Researcher: The binder covers a surface of strands, loops and helices, with both charged and hydrophobic side chains, on an N-acetyltransferase domain-containing protein from Tumebacillus.

The target sequence is: MKLTGNRVYLRPLTQEDVASLVRYHERNQEFFVQFEPTRPGHSYSGEAVVQQIERAAQAWDRDEAYLFGVFSQEADELVGRIGINFVRRGPQQSGMIGYSIDQAQNGKGLGSEAVRLCTGFGFEQLGLHRMEAGIMPINTGSKRLVAKAGYQFEGIHRKSLLVQEVWVDLEHWAILDEDWERLNTSQNS

The starting minibinder, 63 residues long, is: SIWAEMEAELRRRFRREVAERLEEARRRGDDDDDEALAALAAELSSEDAFQDIRHDFLSQIPV

Here is the predicted structure of the unmutated complex.
């Protein structure tokens, strides 16, 4: 499965991507830590990354989660991760988008395109009704990305996640399949 | 809460993964490996193993 945009393409990661993913984590670790729960002793070692890729492939086969690497078209280089997690079928038909983009690539439109491609996959390939995101209020960059893709603010889950020993709020954002259809109809007219 | 639901789902997926790996190990081992299987079960089902999986999942929220 490959999702192709103008500036990026998305594809599943394989064991051939282990070294790239290890280096991706290493070069972005300082900048990502402020937005992520920290686990003392945690490592993005090659063995840990091998297990992450294997677990992602199994989740994909079970319709539980869908993880992509984000690759730049210009350099054919891993510049991010994006996925649909916590897929729920039955009466919900929903998934939760999550992503990180290489800090060195910020401001180049790569994140906006990755979010658009992944959101489209959720509606058009997976047939989901609803895509959601939980975003820290201080992460204005990520809020801008989902807003540009058509996600709408729905409220605040107060002090719902522990990050760096502080219980932080998470903003809840969502887009519906009917919103996505309307946006695509406008773009095609 | 959505976080409580996500935590419960991660626990269910973790238990399933452990069960599947133990069943595969049992299928490939001989009949007198009971102590080896018990040691493997303890390792695979540890709280540290779960916390690594939970951390990986939570690090995928937008950053």
């Amino acid at each position: 499965m490959k999702l192709t945009g103008n500036r990026v393409y998305l594809r599943p990661l394989t064991q051939e991507d282990v070294a790239s993913l290890v280096r991706y984590h290493e070069r972005n670790q300082e900048f990502f830590v402020q937005f992520e729960p920290t686990r003392p002793g945690h490592s993005y070692s090659g063995e840990a990354v091998v297990q992450q890729i294997e677990r992602a492939a199994q989740a994909w086969d079970r319709d539980e989660a869908y993880l992509f690497g984000v690759f730049s078209q210009e350099a054919d280089e891993l510049v991010g991760r994006i996925g649909i997690n916590f897929v729920r079928r039955g009466p919900q038909q929903s998934g939760m988008i999550g992503y990180s983009i290489d800090q060195a690539q910020n401001g180049k439109g790569l994140g906006s395109e990755a979010v658009r491609l992944c959101t489209g996959f959720g509606f058009e390939q997976l047939g989901l009704h609803r895509m959601e995101a939980g975003i820290m209020p201080i992460n204005t960059g990520s809020k801008r990305l989902v807003a540009k893709a058509g996600y709408q603010f729905e409220g605040i889950h107060r002090k719902s996640l522990l990050v760096q020993e502080v219980w932080v709020d998470l903003e809840h954002w969502a887009i519906l399949d009917e919103d996505w259809e309307r946006l695509n109809t406008s773009q095609n007219s | 809460s959505i976080w409580a639901e996500m935590e419960a789902e991660l626990r269910r997926r973790f238990r399933r993964e452990v069960a599947e790996r133990l069943e595969e190990a049992r299928r490939r081992g001989d009949d007198d490996d009971d102590e080896a299987l018990a040691a493997l079960a303890a390792e695979l089902s540890s709280e540290d193993a779960f916390q690594d999986i939970r951390h990986d999942f939570l690090s995928q929220i937008p950053v």

How do they meet?

Modeller: All structures and binding effects here are predictions and may be mistaken. The binder's first helix lies along target F86, E64 and R62. Its third helix passes target R39, R55 and N85, and its short tail reaches target Y99 and I135. Each round is compared with the reference, the best design so far.

Researcher: What does S59T do in the binder's third helix?

Modeller: It scores about level with the reference, so serine stays. Threonine adds a methyl group and rests against target P37 instead of E36, while binder Q60 loses its hydrogen bond to target N85.

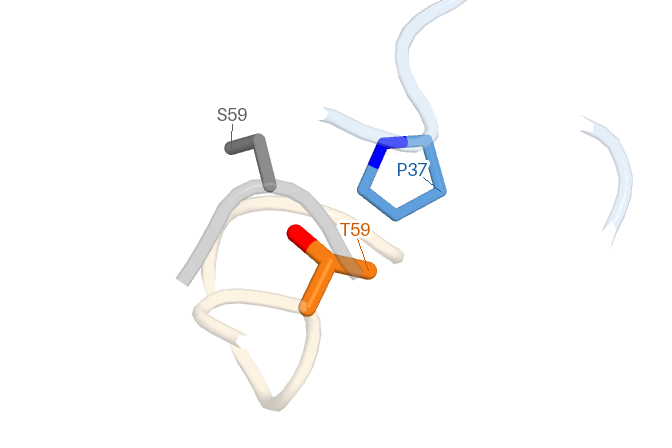
S59T beside target P37, with the old binder overlaid on the new pose, the old side chain gray, the new one orange and target residues blue. Only one of the repeated predictions is pictured each time, with dashes for its possible hydrogen bonds; a bond that most other predictions lack is treated as absent in the text.

Researcher: And Q51L, in the same binder helix?

Modeller: The result is essentially a tie, and the change is dropped. Leucine lies against target R39 as glutamine does, suggesting that this contact needs no amide. Binder D56 gains a hydrogen bond to target H42, with no net benefit.

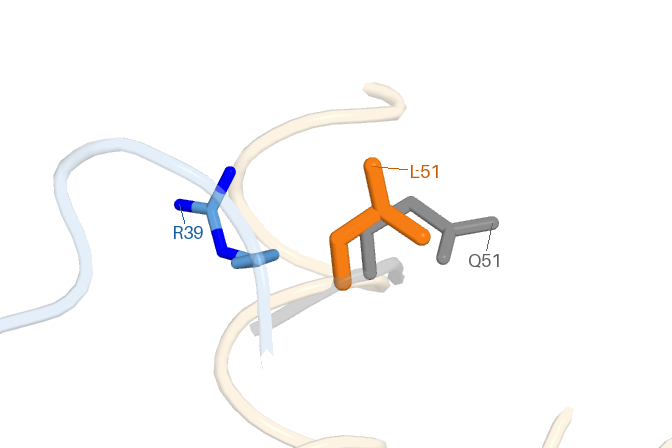
The binder's Q51L change next to target R39.

Researcher: What about E9D+R16G in the first helix?

Modeller: That pair scores below the reference. Binder E9 touches target F86 near the like-charged E64, and binder R16 lies against target R62 while forming a salt bridge to E64. Glycine cannot make that bridge and tends to destabilize helices, but the variant has no reliable pose, so the cause is uncertain.

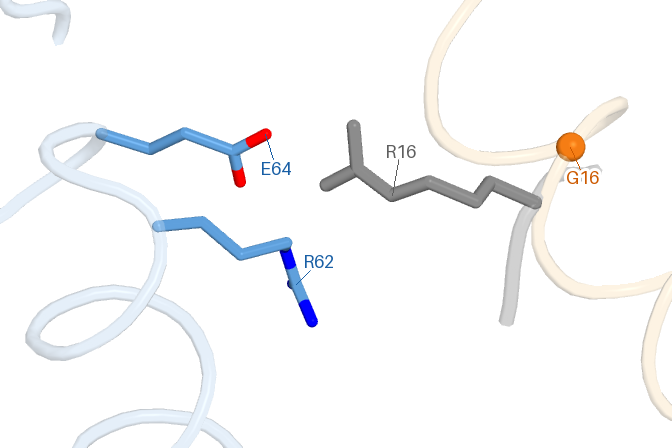
The R16G position with target R62 and E64.

Researcher: How does P62L in the tail fare?

Modeller: It scores far above the reference and replaces it. Proline sits against target G98, Y99 and I135, whereas leucine meets target L161 and L170. A flexible hydrocarbon side chain plausibly suits that hydrophobic patch. Other contacts shift too: binder I61 and R13 both engage target N85, and binder Q60 gives up its backbone hydrogen bond with target Y99.

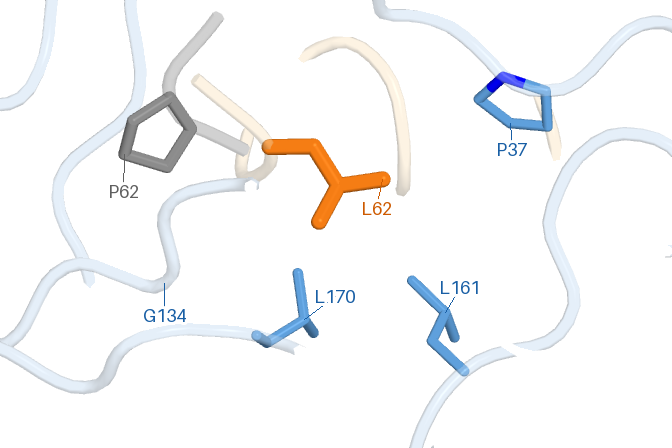
P62L with target P37, G134, L161 and L170, the old binder superimposed on the new pose.

Researcher: With L62 in place, what follows from E17G in the first helix?

Modeller: The design falls below the reference. Glutamate forms a salt bridge with target R55, while glycine makes no lasting contact. Binder D56 pairs with that arginine instead and loses its hydrogen bond to target H42. Both the missing charge and a floppier helix could contribute.

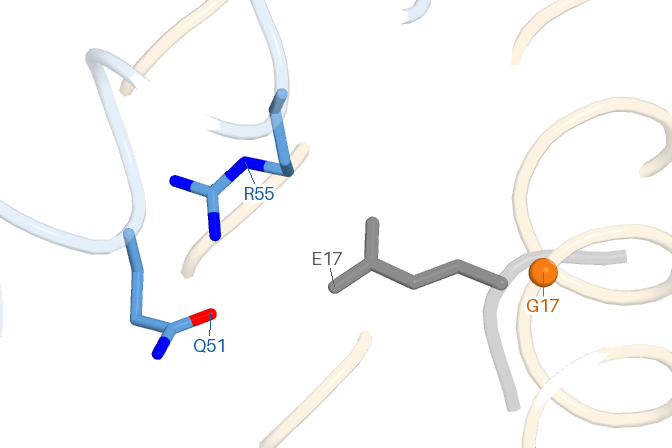
E17G near target Q51 and R55.

Researcher: And E9I+L58F, in the first and third helices?

Modeller: Together they score below the reference. Isoleucine keeps the contact with target F86 and removes a negative charge near target E64. Phenylalanine keeps target P37 and adds L161. Those look like gains, but binder R13 loses its hydrogen bonds to target N85 and the E64 backbone, which may outweigh them. Neither change can be blamed separately.

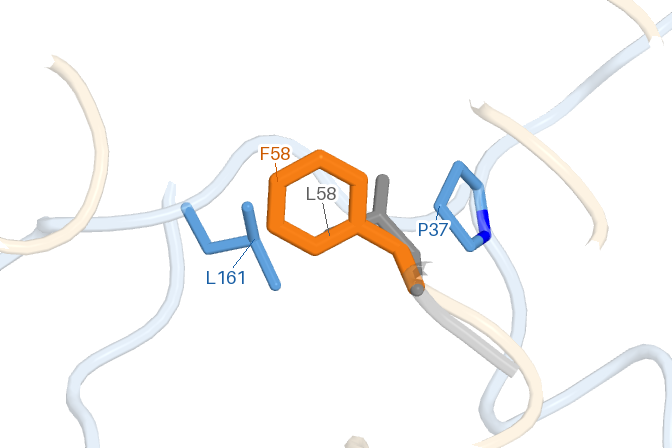
L58F alongside target P37 and L161.

Researcher: What happens with I2Y+D52Y, in those same helices?

Modeller: This round comes in below the reference. At binder position 2, tyrosine extends beyond target F86 to M96, H157 and H172, and hydrogen-bonds to E132. At position 52, it spreads along the target loop from P40 to S43, but aspartate's salt bridge to target R39 disappears. Binder D48 and Q51 also let go of that arginine, so the broader contact may not repay the lost charge pairing.

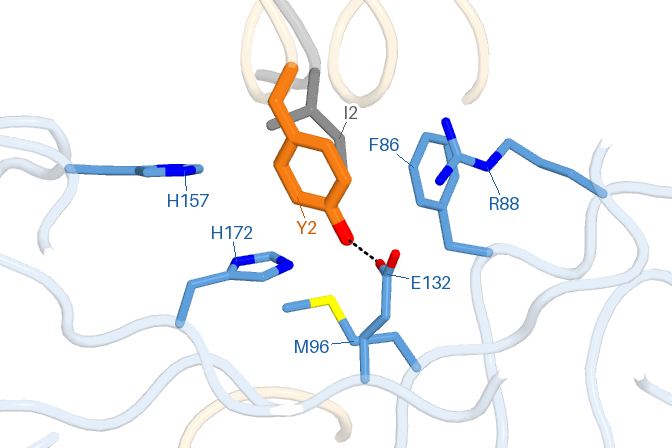
I2Y among target F86, R88, M96, E132, H157 and H172.

Researcher: What does V63A do at the tip of the tail?

Modeller: It scores above the reference and is carried forward. Valine touches target G98, Y99, I135 and S142, with backbone hydrogen bonds to M136 and N139. Alanine keeps target Y99 and I135, and its backbone bonds to G134 and S142. Binder L62 also gains a backbone hydrogen bond with target Y99. The smaller side chain probably lets the tail settle against the target's strands.

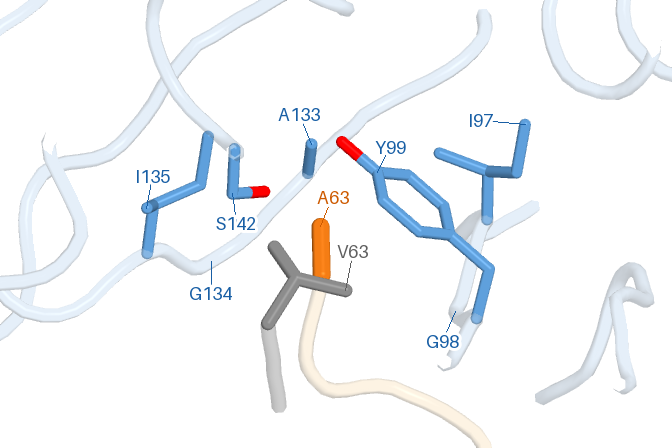
V63A with target G98, Y99, G134, I135 and S142.

Researcher: And I2L, near the start of the first helix?

Modeller: It scores much the same, so isoleucine remains. Leucine preserves the contact with target F86 and adds H157. Either hydrophobic shape seems adequate here.

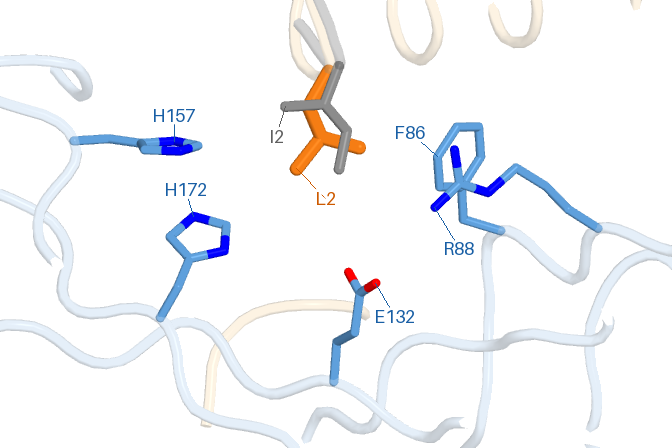
I2L near target F86, R88, E132, H157 and H172.

Researcher: How about D56S in the third helix?

Modeller: Serine puts the design below the reference. Aspartate hydrogen-bonds to target H42 and Q52, whereas serine only grazes Q52. It likely lacks the reach and charge that suit this polar patch.

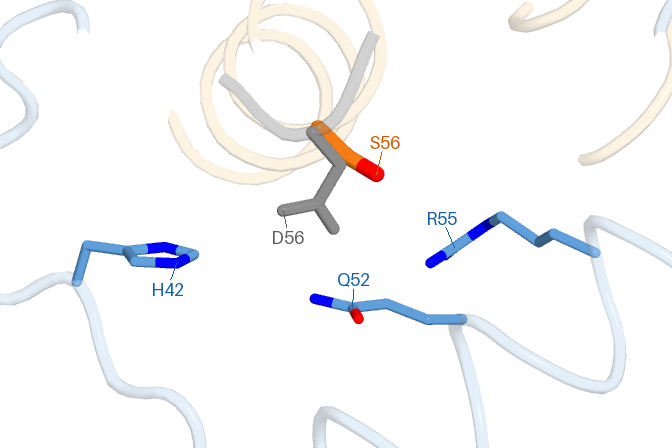
D56S with target H42, Q52 and R55.

Researcher: What comes of I61W+L62N, where the third helix meets the tail?

Modeller: The pair scores far below the reference. Isoleucine touches target N85 and M96; tryptophan keeps M96 and hydrogen-bonds to the G134 backbone. Asparagine moves to target I135 and N139, abandoning leucine's contacts with P37, L161 and L170 and its backbone bond to Y99. Binder A63 loses target G134 and I135 as well. Added bulk and a polar replacement for leucine may both displace the tail, though their effects cannot be separated.

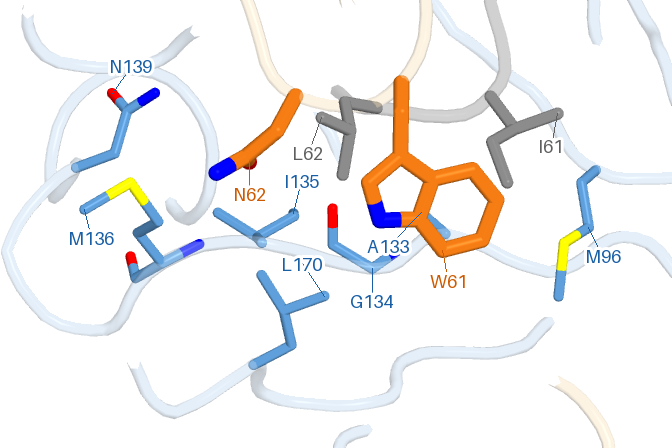
I61W+L62N amid target M96, G134, I135, N139 and L170.

Researcher: Back at binder position 59, what about S59D?

Modeller: It is on a par with the reference and is not kept. Serine only brushes target R81, while aspartate forms a salt bridge and a backbone hydrogen bond with it. However, the new charge also sits near target E36, so attraction and repulsion may cancel.

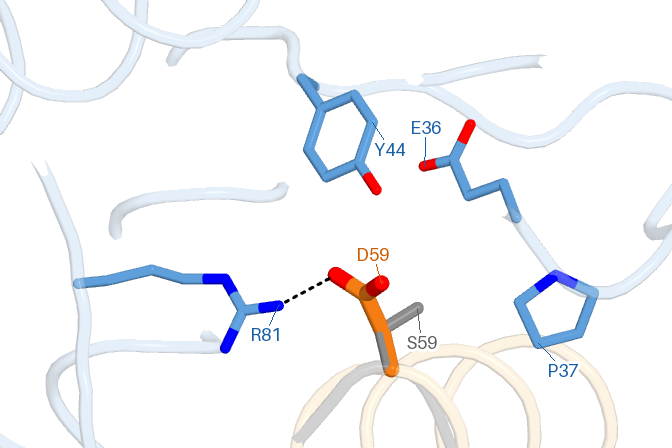
S59D with target E36, P37, Y44 and R81.

Researcher: And R13H in the first helix?

Modeller: That lands far below the reference. Arginine forms a salt bridge with target E64 and hydrogen-bonds to its backbone and to target N85. Histidine, shorter and mostly uncharged, merely rests against E64. Hydrogen bonds from binder Q60 to target N85 and from binder L62 to target Y99 vanish too, suggesting that the arginine helps position the wider interface.

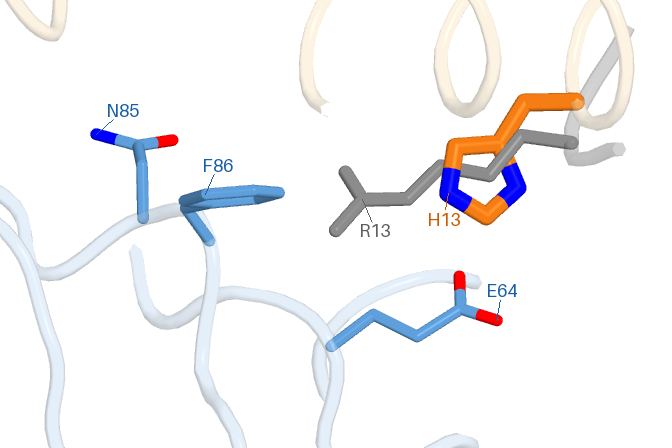
R13H beside target E64, N85 and F86.

Researcher: What is the effect of E5W+L58W, in the first and third helices?

Modeller: The combination scores below the reference. Binder position 5 trades its salt bridge to target R88 for packing against F86 and R88. Position 58 keeps target P37 and adds L161. Meanwhile binder I2 loses target F86, binder Q60 loses target L67, and binder R13 loses its bond to the target E64 backbone. The large rings may disturb more than they add, but neither is tested alone.

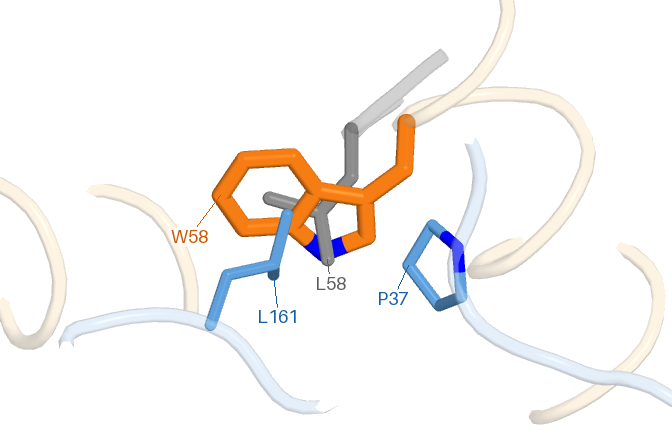
L58W next to target P37 and L161.

Researcher: And M6I+I53F, also in the first and third helices?

Modeller: This design scores above the reference and takes its place. Binder position 6 still touches target F86 and M96, and position 53 still lies against target R55. Elsewhere, binder W3 gains target M96 and binder R12 forms a salt bridge with target E64, while binder D56 loses its hydrogen bond to target Q52. These contacts do not clearly explain the gain, and the credit belongs to the pair.

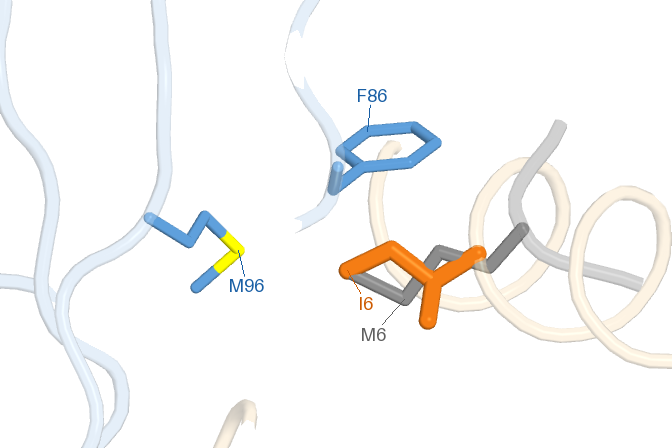
M6I with target F86 and M96.

Researcher: Which design is best overall?

Modeller: The one carrying M6I+I53F+P62L+V63A, which scores far above the start and has a confidently predicted interface.

Its sequence is: SIWAEIEAELRRRFRREVAERLEEARRRGDDDDDEALAALAAELSSEDAFQDFRHDFLSQILA

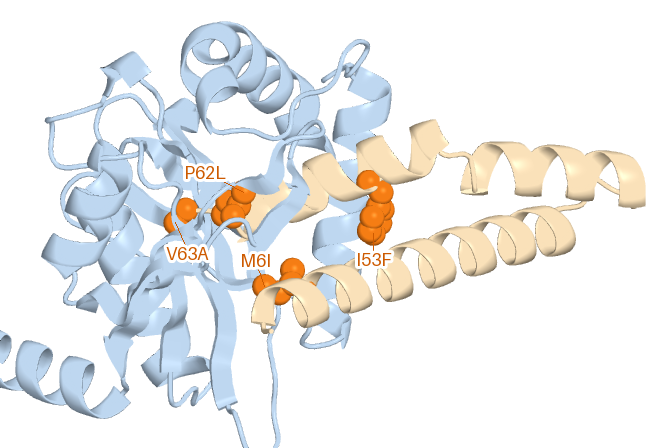
The whole final complex, with the target pale blue, the binder pale orange and side chains that differ from the start as orange spheres.

Researcher: So what does this target want from a binder?

Modeller: The predictions favor a tail with hydrophobic leucine at 62, against target L161 and L170, and small alanine at 63, with the tail's backbone bonding to target Y99 and G134. They also favor charged side chains that reach their partners: binder R13 for target E64 and N85, binder E17 for target R55, and binder D56 for the polar patch around target Q52. Binder I6, on target F86 and M96, and binder F53, on target R55, are favored as a pair.

Binder positions 2, 51 and 59 tolerate modest changes without benefit. The predictions argue against shortening and neutralizing binder residues 13, 17 or 56. With less certainty, because those changes come in pairs, they also discourage glycine at 16, a bulky 61 beside a polar 62, and aromatic rings that add contact at the expense of existing salt bridges and hydrogen bonds.